Target, a bacterial ATP synthase F1 complex delta/epsilon subunit N-terminal domain-containing protein: MINCIITSFKKTIVYKNVQNIILPAFSGQMQILPGHAESFILLRKGNIFLRQLNKEDEIIQNINGECHIKNDVVTIIL

Starting design, a 70-residue minibinder: GIEPPAKVSKKELKKLLKEVKPKSEEMRRIARFLKFILKNMGEDEDGEAEAVFASAEQLEKIRAEVEKNQ

The two are predicted to dock like this:
């Protein structure tokens, strides 16, 4: 499972037990699964999709964010 | 898409950040991203730690934007 930390100017929200994340990368949508190697990603404008167990998908609007993936922790700065 | 990852040394990241002229919104975004990487890179004993970009194309675009603004 992935822990996703999303930080904006006003607040930080932690989403636990995330099964996968879809990010708007330059080459198109990019899916992050558990076990993804450490990477840094600059995001394009677009929606971030989080799939959590037994919950509706979270959809987060991103304008010019950035992402760091390490040890199943995905940190997104909006 | 399927793109090869690219590695960049901490030394090169610092050089790129020094060359960024944050006079446009795009260059401010690039400066912010480079600072974010430097802050979140692991430390190693020789100071030659590397960051991995998910896409070599993304790294080359950053290099090109920095060059264009010099």
């Amino acid at each position: 499972m992935i822990n996703c930390i999303i930080t904006s100017f006003k607040k930080t929200i932690v989403y636990k037990n995330v099964q996968n994340i879809i990010l708007p990368a330059f080459s198109g949508q990019m899916q992050i699964l558990p076990g993804h190697a450490e990477s840094f990603i600059l995001l394009r404008k677009g929606n971030i999709f989080l799939r959590q167990l037994n919950k509706e998908d979270e959809i987060i609007q991103n304008i010019n964010g950035e992402c760091h993936i390490k040890n199943d922790v995905v940190t997104i700065i909006l | 898409g399927i793109e090869p990852p690219a590695k960049v040394s901490k030394k090169e990241l610092k050089k790129l950040l020094k060359e960024v002229k944050p006079k446009s919104e795009e260059m401010r975004r690039i400066a912010r991203f480079l600072k974010f990487i430097l802050k979140n890179m692991g430390e190693d004993e020789d100071g030659e730690a590397e960051a991995v970009f998910a896409s070599a194309e993304q790294l080359e675009k950053i290099r090109a934007e920095v060059e264009k603004n010099q």

The site comprised the target's strand residues M30, S39–L42, E66–H68 and I77, together with nearby loop residues including F26, S27, L43 and N64. The binder laid helix 2 across this surface, paired strand 2 with the target backbone at F40, and brought helix 3 alongside target F26 and L42. All structures and changes in binding described here were computed, and none was measured. Each design was made from, and compared with, the best one so far, called the incumbent.

The first edit, F33→M, was predicted to destabilize the complex severely. From helix 2, the phenylalanine had rested against target F40, I41, L42 and E66, whereas the methionine design could not be placed reliably on the target. Methionine is also hydrophobic, but it is slender and flexible, so this largely nonpolar patch may need the breadth and rigidity of a ring.

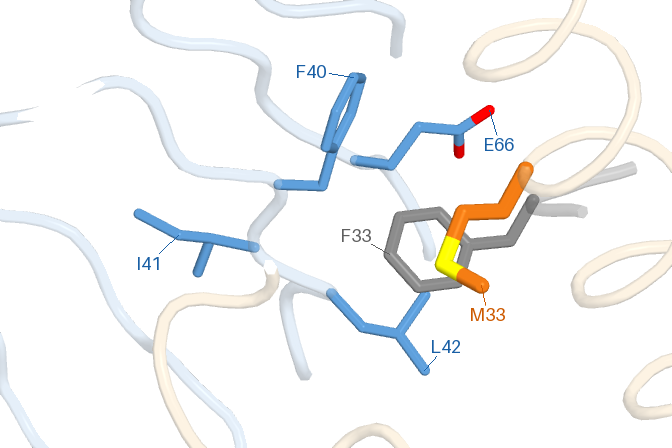
Binder F33→M beside target F40, I41, L42 and E66, with the old side chain in gray, the new one in orange and target residues in blue. Here and below, any dashes link polar atoms that lie close in one sampled model; a bond that most other predictions lack is treated as absent in the text.

N40→E, further along helix 2, left the ranking essentially unchanged. The glutamate lay against target F40 and H68 as the asparagine had, while elsewhere binder R29 lost contact with target L42. The added negative charge found no salt bridge, and either polar side chain seemed acceptable here.

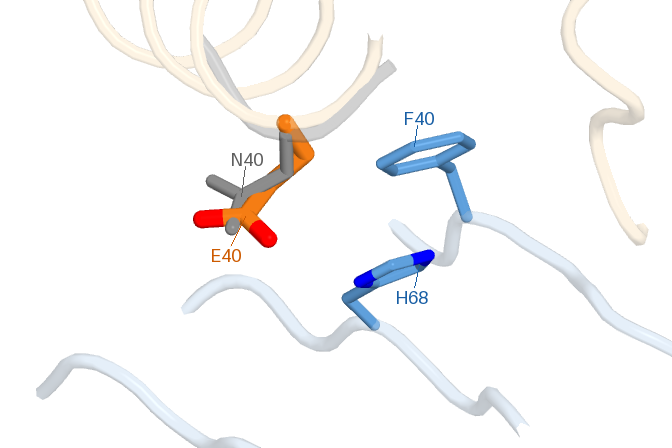
Binder N40→E with target F40 and H68.

With R29→K in helix 2, the design ranked about level with the incumbent. Lysine reproduced the arginine's contacts, lying against target L42 and N64 and hydrogen bonding to N64 and the backbone of L43. Both residues carry a positively charged donor on a long aliphatic stem, which probably explains why they were interchangeable.

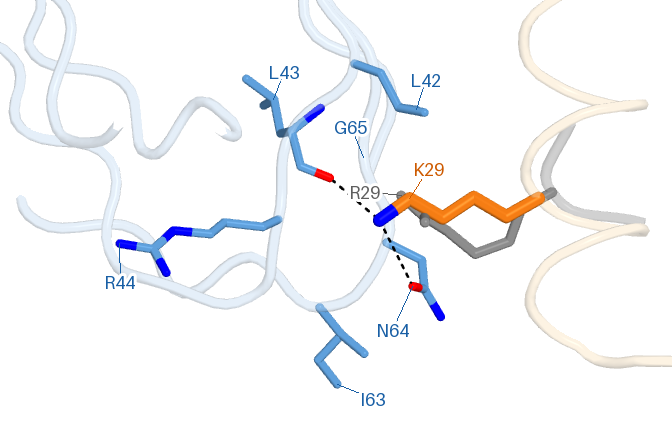
Binder R29→K among target L42, L43, N64 and their neighbors.

F36→A was predicted to destabilize the complex. This helix 2 phenylalanine had spanned target F40, E66, C67, H68 and I77, and with alanine the binding mode became uncertain. A methyl group cannot cover that stretch of sheet, so lost packing was the likely cause.

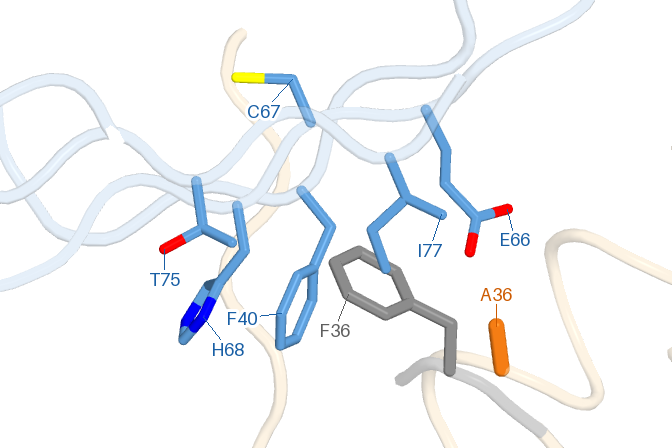
Binder F36→A with target F40, E66, C67, H68, T75 and I77.

At the binder's N terminus, G1→S made no appreciable difference to the ranking. The glycine had only grazed target S27, and the serine made no persistent contact with the target. A small polar group at this loose end apparently had little to offer or disturb.

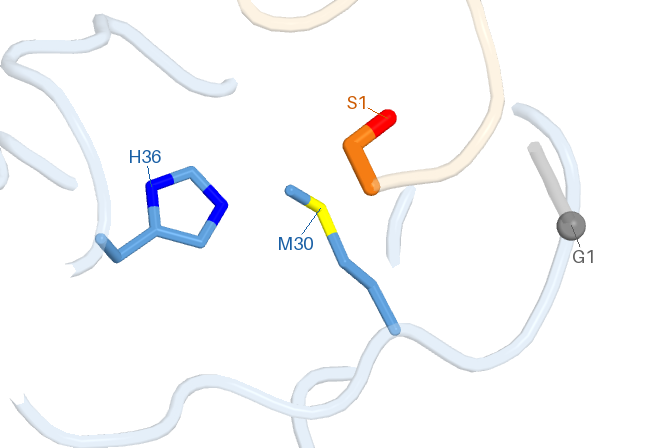
Binder G1→S near target M30 and H36, with the old binder superimposed on the new pose.

The next design combined R29→K, R32→N and F33→L, all in helix 2, and ranked far worse. No dependable binding mode emerged. In the incumbent, binder R32 had formed a salt bridge with target E66 and a hydrogen bond to the backbone of target N64, and the short, neutral asparagine could not supply that charge pairing. Leucine removed the ring that had covered target F40–L42. Since R29→K had been harmless alone, suspicion fell on the other two edits, although their effects were not separated.

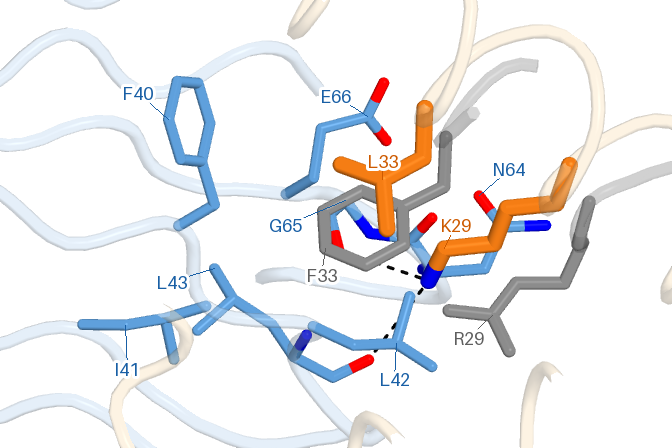
Binder R29→K and F33→L against target F40–L43 and N64–E66.

I37→V, which shortened a helix 2 side chain by one carbon, was predicted to stabilize the complex, and this design became the incumbent. Valine kept the isoleucine's contact with target F40, and binder F53 now reached F40 as well. The smaller branched residue may have let the binder settle more comfortably around the target's ring, though the contacts alone did not establish this.

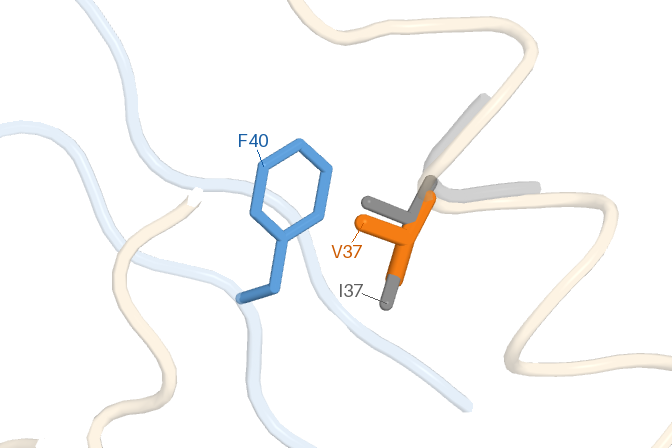
Binder I37→V next to target F40.

Together, R32→N and F36→H in helix 2 and Q58→R in helix 3 ranked far below the new incumbent. The model no longer settled on a trustworthy pose. These edits removed the charge that paired with target E66, put a smaller, polar ring over target F40 and I77, and introduced a charge where glutamine had met the hydrophobic target residues F26 and L42. Any of them could have contributed.

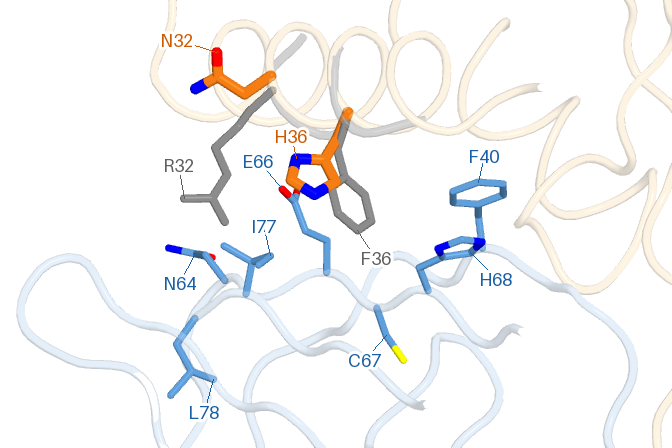
Binder F36→H and R32→N with target F40, N64, E66, H68 and I77, the variant superimposed on the earlier design's pose.

A large destabilization was predicted for the combination of F33→M, F36→M and A54→K. Again the binder's position was unresolved. Both helix 2 rings had been exchanged for flexible chains, and a long, charged residue replaced the loop alanine that had nestled against target M30 and I41 while hydrogen bonding through its backbone to target F40. F33→M had been very damaging alone, so the result said little about the other edits.

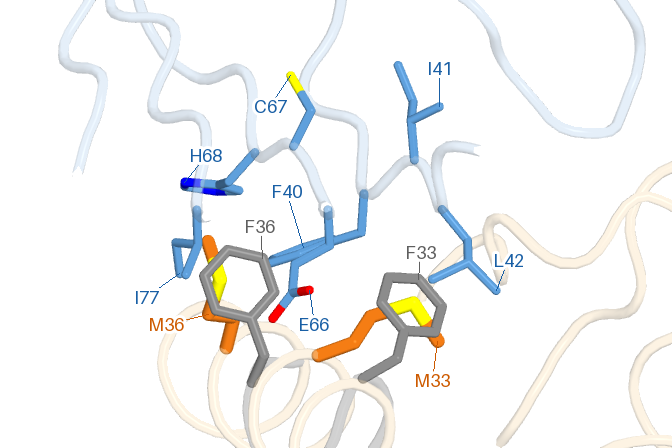
Binder F36→M and F33→M over target F40–L42, E66–H68 and I77.

Q58→L in helix 3 ranked better and was carried forward with V37. Leucine contacted target F26 and L42, as glutamine had, and a nonpolar side chain plausibly suited these partners better than an amide that is costly to remove from water. The contact between binder F53 and target F40 disappeared, suggesting that it was dispensable.

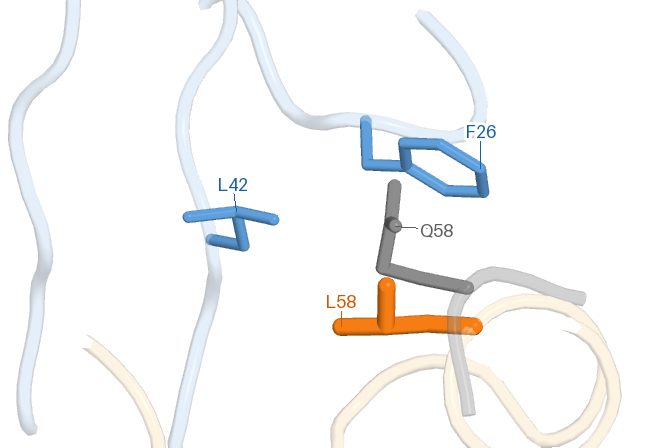
Binder Q58→L with target F26 and L42.

The design carrying E48→N, A49→N and V52→A was predicted to destabilize the complex. Binder loop positions 48 and 49 had no lasting contact with the target before or after. In strand 2, alanine preserved the valine's backbone hydrogen bond to target F40, and binder F53 regained contact with that residue. The contacts thus offered no clear explanation, although alanine favors a strand conformation less than valine does.

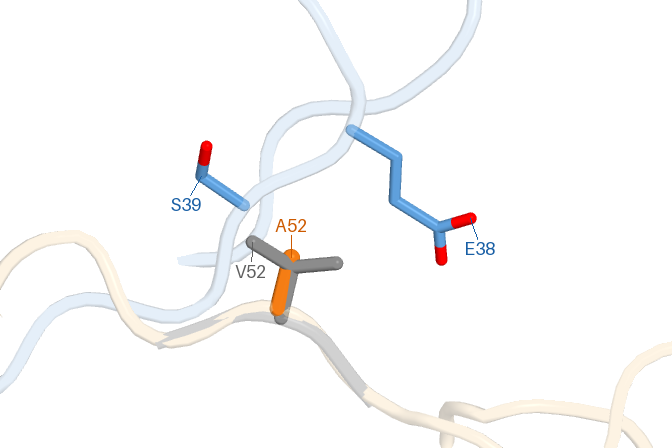
Binder V52→A, from the design with three edits, near target E38 and S39.

K61→L in helix 3 ranked neither better nor worse. Both side chains touched target F26. The aliphatic part of lysine may already have supplied what this peripheral contact could use, leaving little to gain from a fully hydrophobic residue.

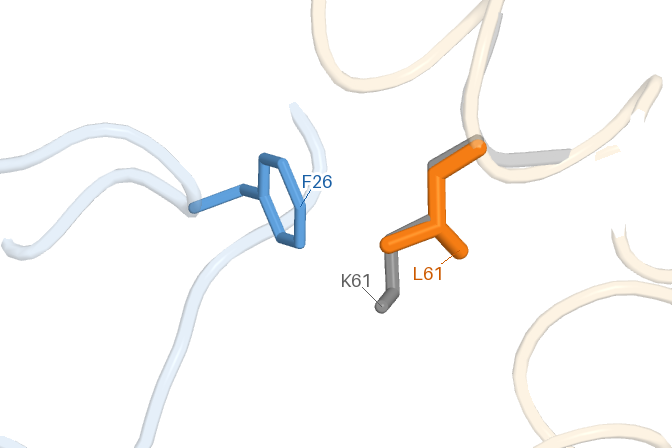
Binder K61→L beside target F26.

On its own, V52→A ranked worse than the incumbent, showing that this edit could lower the ranking without the accompanying loop edits. As before, the backbone hydrogen bond to target F40 survived and binder F53 came into contact with that residue. The β-branched valine may have helped hold strand 2 in the extended shape needed for pairing, or supported the binder's own core.

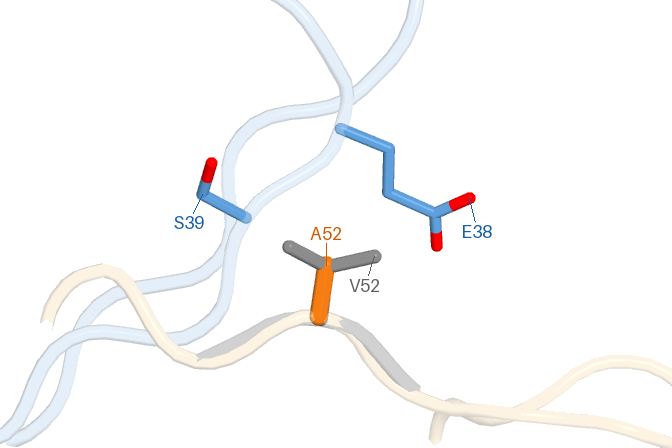
Binder V52→A, as a single edit, near target E38 and S39.

At the neighboring strand 2 position, A51→V was predicted to destabilize the complex greatly. Valine touched target F40 just as alanine had, so the loss was not evident from the contacts. Crowding was a reasonable inference: target F40 was already surrounded by binder F33, F36 and V37, and the extra methyl groups may not have fitted.

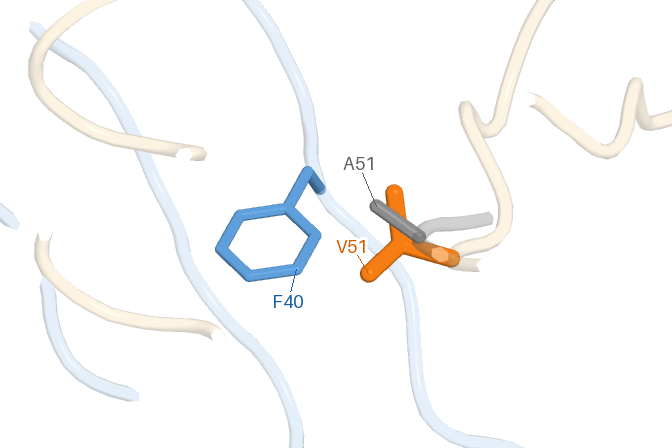
Binder A51→V against target F40.

The ranking held roughly steady with R32→Q in helix 2. The arginine's salt bridge to target E66 and hydrogen bond to the backbone of target N64 gave way to a neutral hydrogen bond with E66, while binder R29 gained a hydrogen bond to N64. A long polar side chain therefore seemed sufficient without the charge. Asparagine had appeared here only alongside other edits, so whether a shorter amide would serve remained unknown.

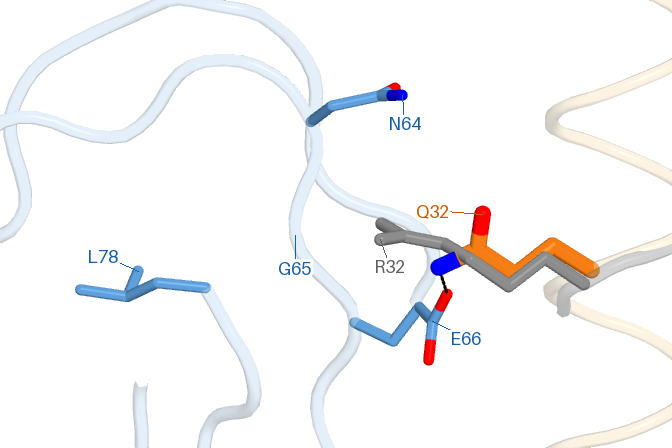
Binder R32→Q with target N64, G65, E66 and L78.

E3→D near the N terminus, combined with E57→K and K61→R in helix 3, was predicted to stabilize the complex, and all were retained in a new incumbent. Aspartate sat against target S27, which the glutamate had merely brushed. Meanwhile, binder position 57 kept only a marginal contact with target F26, and position 61 lost its steady contact with it. The closer fit at S27 or the more positive helix 3 might have helped, but the contacts did not explain the gain and no edit was tested alone.

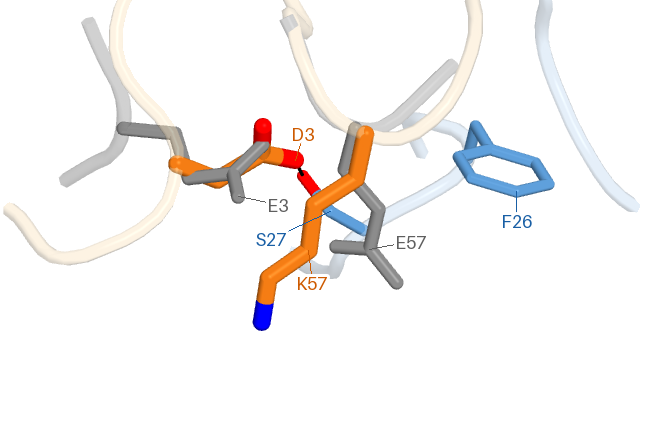
Binder E3→D and E57→K with target F26 and S27.

The combination of V52→D in strand 2, S55→T in the following loop and L58→Q in helix 3 ranked far worse. Aspartate kept the backbone hydrogen bond to target F40, and threonine hydrogen bonded to target S27, which serine had hardly reached. Glutamine left target F26, lay against I41 and L42, and hydrogen bonded to the backbone of F40 and L42. Elsewhere, binder A54 and R61 gained contacts with target I41 and F26, respectively, while binder D3 and M41 lost theirs with target S27 and F40. The new hydrogen bonds evidently did not compensate. Aspartate's poor strand propensity and the loss of leucine's hydrophobic surface were plausible causes, consistent with earlier designs, but their shares could not be assigned.

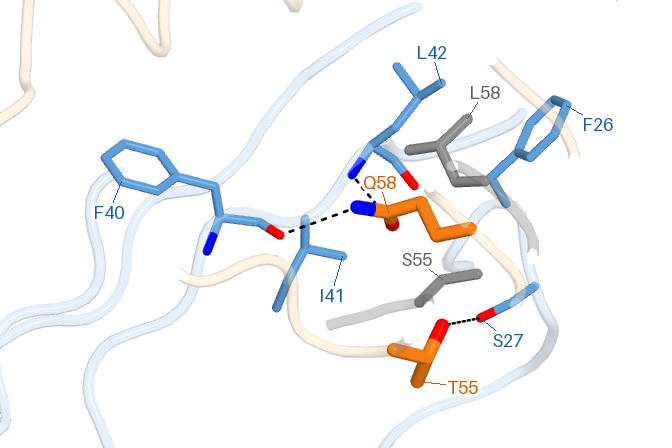
Binder L58→Q and S55→T with target F26, S27 and F40–L42.

The best design overall carried E3→D, I37→V, E57→K, Q58→L and K61→R. It ranked far better than the starting design, and its interface was predicted with confidence.

Final design: GIDPPAKVSKKELKKLLKEVKPKSEEMRRIARFLKFVLKNMGEDEDGEAEAVFASAKLLERIRAEVEKNQ

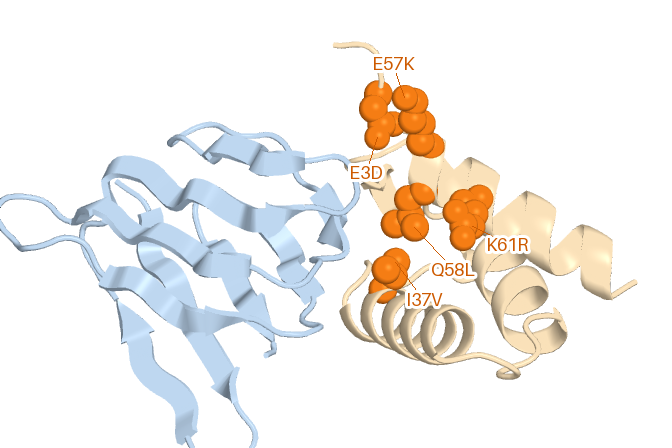
The final complex, with the target in pale blue, the binder in pale orange and side chains that differ from the starting design as orange spheres.

Overall, the predictions favored a binder that enclosed target F40 with closely fitted nonpolar side chains. Phenylalanines at binder positions 33 and 36 covered the target's sheet, valine was preferred to isoleucine at 37, and the small alanine was strongly preferred to valine at 51. Binder V52 and A54 paired with the target backbone at F40, with the strand-favoring valine the best residue tried at 52. Leucine at binder position 58 suited target F26 and L42.

The polar rim was more permissive. Long hydrogen bond donors served at binder position 29 (arginine or lysine, facing target L43 and N64) and position 32 (arginine or glutamine, facing target E66), while binder D3, K57 and R61 were favored only as a set. The predictions argued against replacing either phenylalanine, enlarging A51, giving up V52, or counting on new hydrogen bonds to make up for lost hydrophobic fit.